# Nanobody mutations against a DUF2384 domain-containing protein

The target is a DUF2384 domain-containing protein from Azospirillum palustre.

Target sequence, possibly one domain of the protein: MDDMVTTDRLAAMSSAEAQSLVDRLVAGRPVLAQALSVMPIQSPHMRYQWLVTSDTVIPGDITPLEAADRHDPTLDEVIVDLARGHGAD

Starting nanobody, numbered sequentially along the chain: QVQLQESGGGLVQPGGSLRLSCAASGSDVSLDSMGWYRQDPGKGRELVALIASIGDLRYAGSVKGRFTISRDNAKNTVYLEMSSLKPEDTAVYYCNADVLTRLGVIEEFWGQGTQVTVSS

Structure prediction before any mutation:
Amino acid sequence: MDDMVTTDRLAAMSSAEAQSLVDRLVAGRPVLAQALSVMPIQSPHMRYQWLVTSDTVIPGDITPLEAADRHDPTLDEVIVDLARGHGAD
Amino acid sequence: QVQLQESGGGLVQPGGSLRLSCAASGSDVSLDSMGWYRQDPGKGRELVALIASIGDLRYAGSVKGRFTISRDNAKNTVYLEMSSLKPEDTAVYYCNADVLTRLGVIEEFWGQGTQVTVSS
């Protein structure tokens, strides 16, 4: 089976499809809703990528999704701060 | 782990109709897009029809107006209604689904394939 189809699907997603993914991942994770509310980048494709990409700034080199699931106020502060700077350029 | 279970293939005469079904099962199934691909022996797999979780539809040009994709989200099932079938529609038809995991990974799953043969 060829996995090129998954990559093509992700790249071809409309803004509405990508927003649906972001909404589904943020549901039940209020710190991520907070993080996205302060994030300068509005593109749902880029927001999805942020949610699923590990970052060395986050202790443990984990994704924002993983950090939110730890329910750790220190990690919560880190991911909100990281989001605030995402796209500030 | 997600499993896709296909049914509805078979032998049919030109101009006939078939309905393919594909049910997705597994724990924590969060389906995104579902669809159908087909493959002739020795050739690449071609998209037939795709339906996104929000309802957007895509069809191959060769099947527009003859095939209809639909889904029943309560049953995690996708359907392909095939009408006005032609010999060139003969192929193995594969169900395909994208699943969004809890940690945001999109994983692709395929069914086993079902043979559709259109012949006199």
């Amino acid at each position: 089976m060829d996995d090129m189809v998954t990559t093509d699907r992700l790249a071809a997603m409309s803004s509405a499809e990508a927003q649906s993914l972001v909404d589904r991942l943020v549901a039940g994770r209020p710190v991520l809703a907070q993080a996205l509310s302060v994030m300068p980048i509005q593109s749902p494709h880029m927001r999805y990528q942020w949610l699923v990409t590990s970052d060395t700034v986050i202790p443990g080199d984990i994704t924002p999704l993983e950090a939110a699931d730890r329910h750790d106020p220190t990690l919560d502060e880190v991911i909100v701060d990281l989001a605030r700077g995402h796209g500030a350029d | 782990q997600v499993q896709l279970q296909e049914s509805g293939g078979g032998l049919v005469q030109p101009g006939g109709s078939l309905r393919l079904s594909c049910a997705a099962s597994g724990s924590d199934v969060s389906l995104d897009s579902m669809g159908w691909y087909r493959q002739d022996p020795g050739k690449g797999r071609e998209l037939v029809a795709l339906i996104a979780s929000i309802g957007d539809l895509r069809y191959a040009g060769s099947v527009k107006g003859r095939f209809t994709i639909s889904r029943d989200n309560a049953k995690n099932t996708v359907y392909l209604e095939m009408s006005s079938l032609k010999p060139e529609d003969t192929a193995v038809y594969y169900c395909n689904a994208d699943v969004l995991t809890r940690l945001g990974v999109i994983e692709e799953f395929w069914g086993q394939g079902t043979q559709v043969t259109v012949s006199s």

Every structure and outcome here is a computed prediction, not a measurement.

## Candidate 1: I54W/L100D

With I54W/L100D, predicted binding is much weaker than for the starting design, which remains the incumbent. Binder I54 in CDR2 originally rests against target A16 and E17, and L100 in CDR3 against target L21, R24 and L25. The candidate cannot be placed reliably. Tryptophan may be too bulky, or aspartate too polar beside leucines, but the effects are not separated.

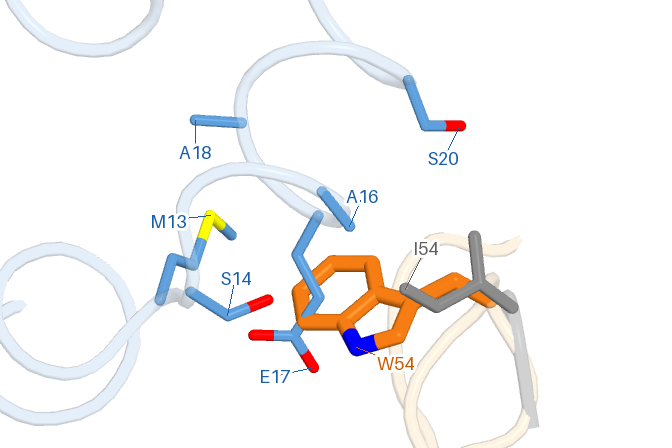
I54W laid onto the incumbent's pose near target A16 and E17, with the old side chain gray, the new one orange and target residues blue. Here and below, any dashes link polar atoms that lie close in one sampled model; a bond that most other predictions lack is treated as absent in the text.

## Candidate 2: R58Y/D98P/G104N

R58Y/D98P/G104N makes predicted binding far weaker. In the incumbent, binder R58 grazes target A12, D98 forms a salt bridge with target R9, and the G104 backbone hydrogen-bonds to target Y48. No trustworthy complex emerges. Proline removes a complementary charge and asparagine adds a side chain where there was none, so either could disturb CDR3.

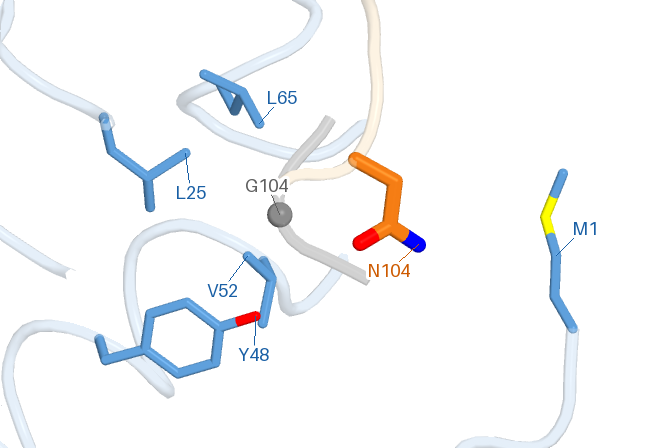
G104N with target L25, Y48, V52 and L65.

## Candidate 3: D56Y/G104N

Predicted binding is much weaker for D56Y/G104N. Binder D56 in CDR2 lies near the similarly charged target E17, so a neutral residue might relieve repulsion, yet the binding arrangement becomes uncertain. G104N is shared with the previous candidate and is a suspect, although tyrosine could also fit poorly.

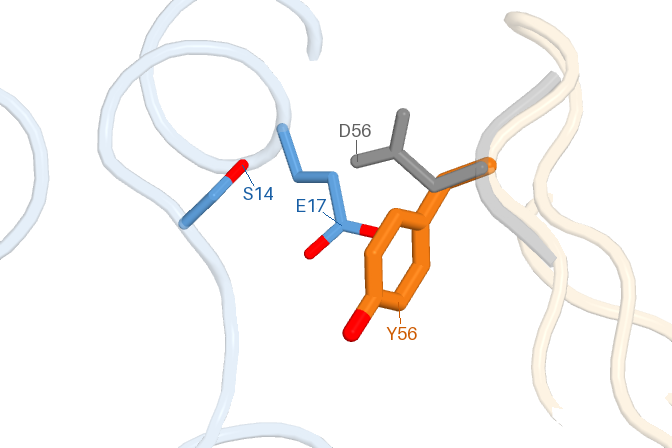
D56Y superimposed on the incumbent's pose beside target S14 and E17.

## Candidate 4: D32K/D98S/E108D

D32K/D98S/E108D gives far weaker predicted binding. Each original binder residue forms a salt bridge: D32 in CDR1 with target R24, and D98 and E108 in CDR3 with target R9. The mutations respectively reverse a charge, remove one and shorten an acid's reach. Poorer pairing with the arginines is a plausible cause, though no reliable structure confirms it.

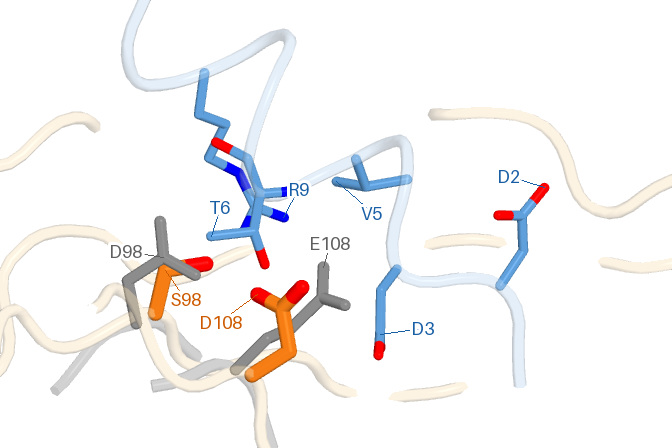
E108D and D98S laid onto the incumbent's pose near target D3, V5 and R9.

## Candidate 5: R102D/G104M

For R102D/G104M, predicted binding is much weaker. Binder R102 in CDR3 originally pairs with target D69 and makes a backbone hydrogen bond to target R29, despite their like charges. Aspartate might suit R29 but repel D69, while methionine adds bulk where binder G104 meets target Y48. The candidate's placement is too doubtful to distinguish these effects.

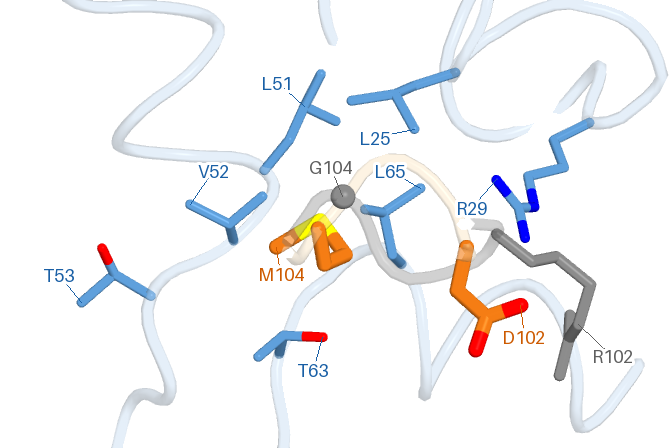
R102D and G104M overlaid on the incumbent's pose with target L25, R29, V52 and L65.

## Candidate 6: G104R

G104R alone leaves predicted binding far weaker. The backbone hydrogen bond from binder G104 to target Y48 gives way to an unresolved interface. Candidates carrying asparagine, methionine and arginine here all fare badly, although only arginine is tested alone. The likely inference is that this close approach needs glycine's small size or backbone freedom.

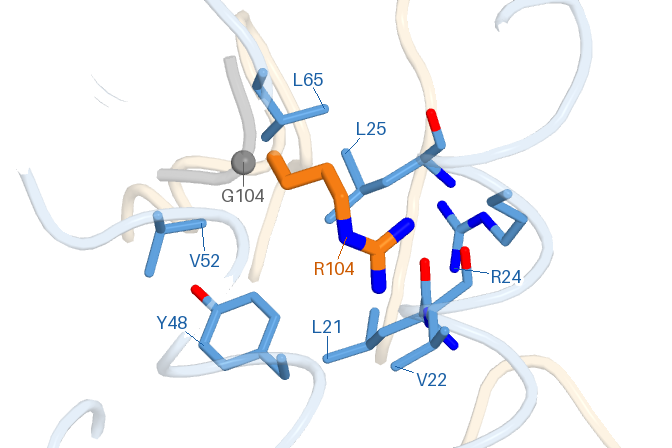
G104R laid onto the incumbent's pose among target L21, L25, Y48 and V52.

## Candidate 7: V105L

With V105L, predicted binding is stronger, and this candidate becomes the incumbent. Binder V105 in CDR3 only brushes target Y48, whereas leucine settles against target M4. The longer hydrophobic side chain appears to reach a useful nonpolar partner, outweighing the lost contact between binder L100 and target L21.

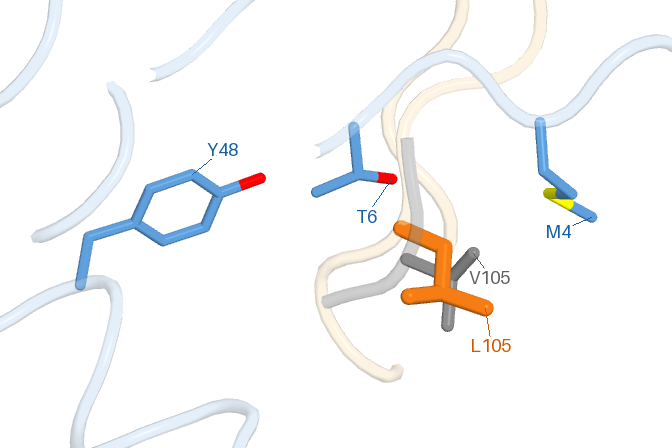
V105L with target M4, T6 and Y48.

## Candidate 8: D98N/E107Y/E108Y

D98N/E107Y/E108Y produces much weaker predicted binding. Binder E107 and E108 sit near target D2 and D3 respectively, so neutralizing them could ease repulsion. However, binder D98 and E108 also form salt bridges with target R9, which asparagine and tyrosine cannot replace. No dependable pose results, and losing those pairings may cost more than any relief.

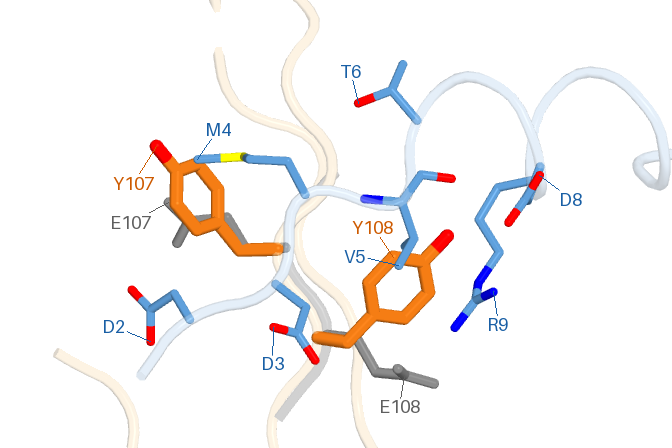
E108Y and E107Y superimposed on the incumbent's pose near target D2, D3 and R9.

## Candidate 9: L31H/S33N

Predicted binding is weaker with L31H/S33N, both in CDR1. Binder H31 keeps the backbone hydrogen bond to target R24, and N33 gains a hydrogen bond to target E17 where serine has no steady partner. Binder R58 also pairs with target E17, and L100 regains target L21. Against this, hydrogen bonds disappear between binder S30 and target R24, and between the backbones of binder I106 and target V5. These mixed changes do not clearly explain the decline.

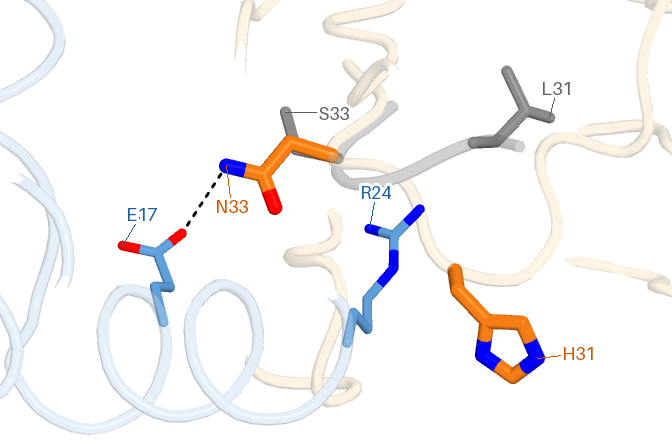
L31H and S33N near target E17 and R24, with the old binder laid onto the new pose.

## Candidate 10: I54T/L105I

I54T/L105I makes predicted binding much weaker. The incumbent's I54 lies against target A16 and E17, and its L105 against target M4, but the candidate has no credible placement. Threonine offers less nonpolar surface, and isoleucine branches closer to the backbone than leucine. Either change might spoil the fit.

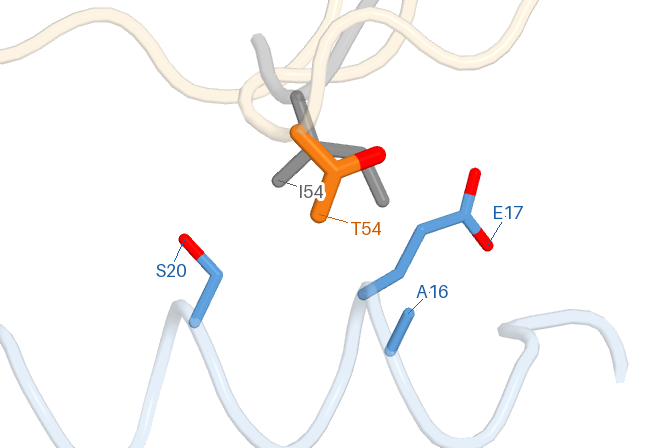
I54T with target A16, E17 and S20.

## Candidate 11: S33N/A52S

S33N/A52S yields stronger predicted binding and joins V105L in the incumbent. Binder position 33 goes from no steady contact to a glancing one with target R9. In CDR2, A52 scarcely reaches target E17, whereas S52 sits against it. A small hydroxyl group plausibly suits this acidic neighbor, though neither mutation is tested alone.

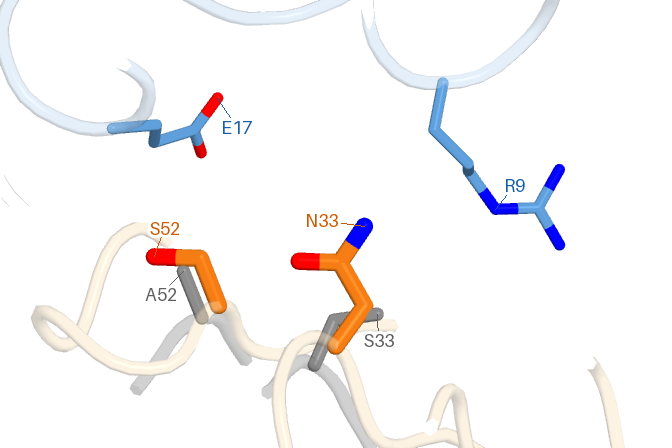
A52S and S33N with target R9 and E17.

## Candidate 12: S30G/S53T/L100Y

With S30G/S53T/L100Y, predicted binding is far weaker. In the incumbent, binder S30 hydrogen-bonds to target R24, S53 skims target S20 and R24, and L100 leans on target R24 and L25. The new contacts cannot be read with confidence. Losing a hydroxyl or crowding this helix with larger side chains could each be responsible.

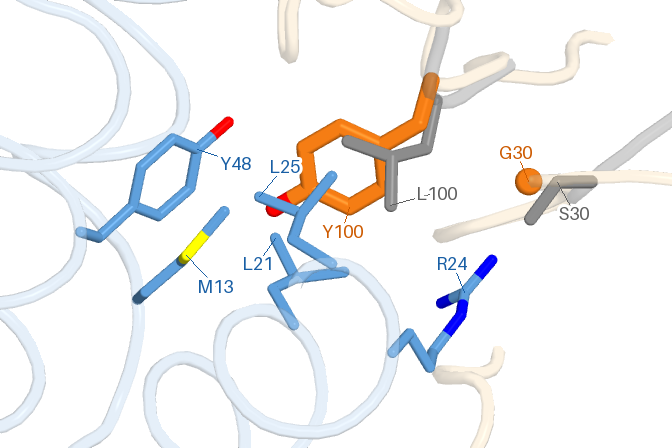
L100Y and S30G overlaid on the incumbent's pose near target L21, R24 and L25.

## Candidate 13: S53G/L103R

Predicted binding is much weaker for S53G/L103R. Binder G53 replaces serine's light contacts with a backbone hydrogen bond to target S20. In CDR3, L103 rests on target E66, while R103 only grazes target V52, L65 and E66. Binder I54 also loses its packing on target A16 and E17, as does D98 on target R9. These losses may outweigh the new contacts around target E17 and S20.

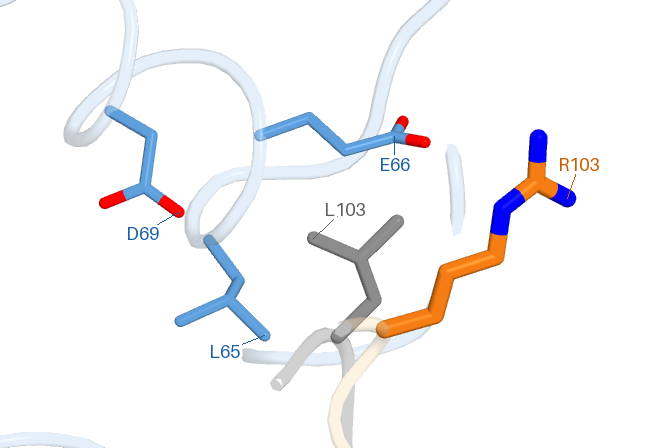
L103R with target L65, E66 and D69.

## Candidate 14: S53G

S53G by itself gives far weaker predicted binding, so the previous drop does not require L103R. Binder G53 and D32 gain hydrogen bonds to target S20, and N33 and L50 close against target E17. Meanwhile, binder I54 again leaves target A16 and E17, and L105 leaves target M4. In this background, glycine may let CDR2 settle in a way that sacrifices valuable packing.

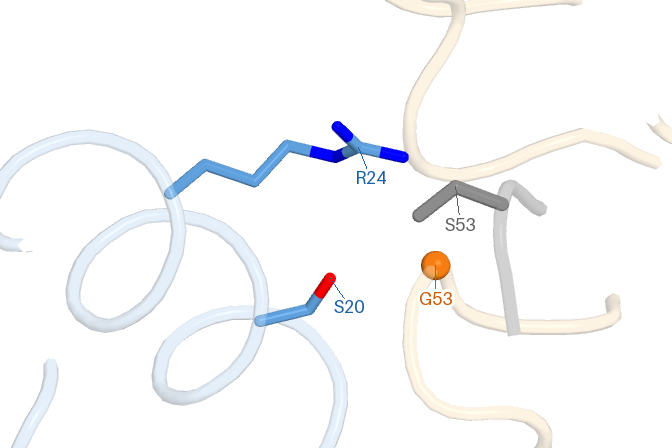
S53G with target S20 and R24.

## Candidate 15: D28I/L31H/S53G

For D28I/L31H/S53G, predicted binding is stronger, and all three mutations enter the incumbent. Binder position 28 has no steady contact before or after. H31 lies against target R24 in place of the earlier backbone hydrogen bond, and G53 only brushes target S20.

The pose shifts, and binder N33 now hydrogen-bonds to target S20 and the E17 backbone. Binder S30 loses its hydrogen bond to target R24 and L100 its packing there, while I54 loses target E17 but keeps A16. Since S53G alone is unfavorable, one or both CDR1 mutations apparently change its context, perhaps by supporting the shifted pose.

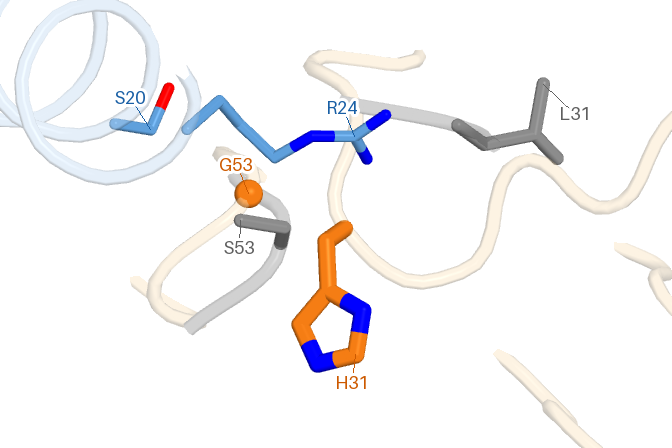
L31H and S53G near target S20 and R24, with the old binder laid onto the new pose.

## Candidate 16: L103R

L103R makes predicted binding weaker. Binder L103 rests against target E66, and arginine turns that contact into a salt bridge, while the binder I106 backbone gains a hydrogen bond to target T6. These gains do not explain the outcome. The charge pair may simply fail to repay the cost of ordering and desolvating arginine.

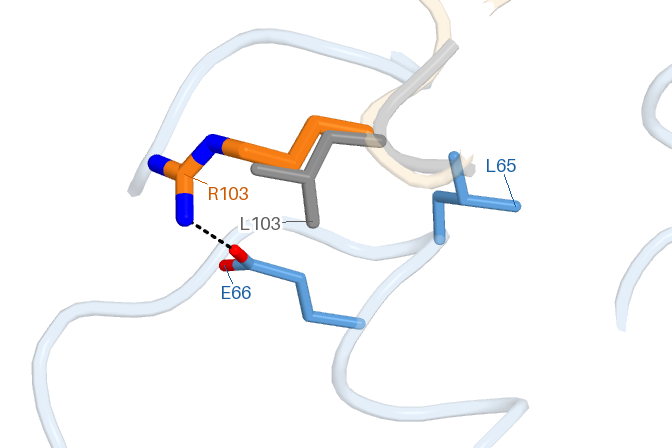
L103R beside target L65 and E66.

## Candidate 17: R102K/L103R

With R102K/L103R, predicted binding is essentially unchanged, and the incumbent stays. Binder position 102 lightly touches target L65 as either arginine or lysine, and R103 again replaces leucine's packing with a salt bridge to target E66. Lysine seems to offset the cost of L103R, but the contacts do not show how.

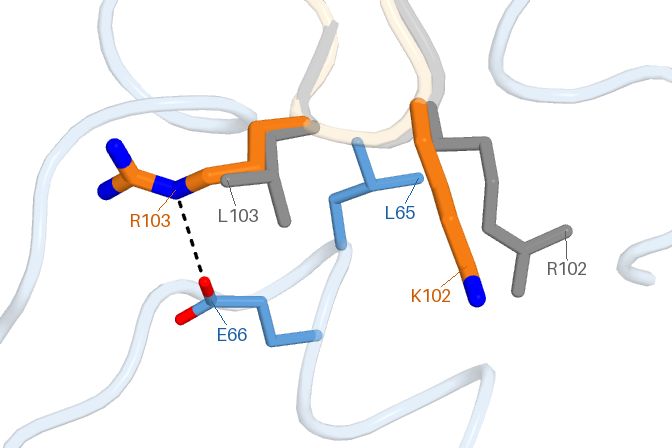
L103R and R102K with target L65 and E66.

## D28I/L31H/S33N/A52S/S53G/V105L

The best design is candidate 15, which carries these six mutations. Its predicted binding is much stronger than that of the starting nanobody, and its interface is modelled with confidence.

Final sequence: QVQLQESGGGLVQPGGSLRLSCAASGSIVSHDNMGWYRQDPGKGRELVALISGIGDLRYAGSVKGRFTISRDNAKNTVYLEMSSLKPEDTAVYYCNADVLTRLGLIEEFWGQGTQVTVSS

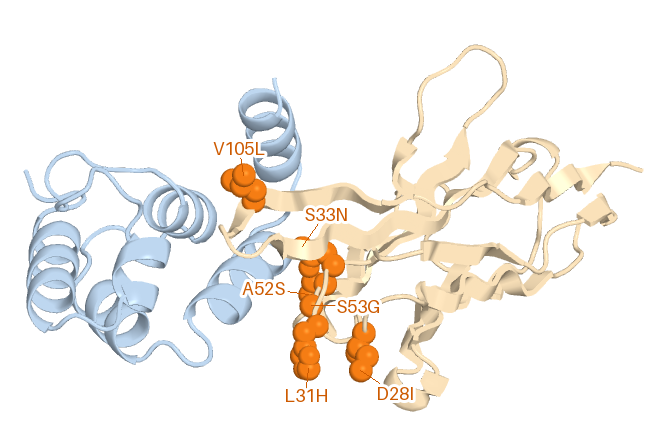
The whole final complex, with the target pale blue, the binder pale orange and side chains that differ from the start as orange spheres.

## What the predictions favor

The predictions favor acidic binder residues facing the target's arginines: D32 at target R24, and D98 and E108 at target R9. Binder Y37, in the framework, and N96 add hydrogen bonds to R9.

Elsewhere in CDR3, they favor aliphatic side chains around a glycine. Binder L100 covers target L21 and L25, L103 meets target E66, and I106 nestles among target T6, R9, L10, L21 and Y48. Binder G104 holds the backbone hydrogen bond to target Y48. Leucine is preferred over valine at binder position 105, although its contact with target M4 is not a main feature of the final interface.

Along target A16 to S20, the favored surface mixes nonpolar and polar groups. Binder I54 lies against target A16, Q19 and S20, while binder N33, L50, S52 and R58 surround target E17, with R58 supplying a salt bridge. Glycine at binder position 53 is favored only alongside D28I/L31H, which places H31 against target R24.

The predictions argue against replacing binder G104, and against combinations that strip the arginine-facing acids or put polar or bulky aromatic residues at binder positions 54 and 100. They also caution against trading established packing for a new hydrogen bond or salt bridge, which does not by itself ensure stronger predicted binding.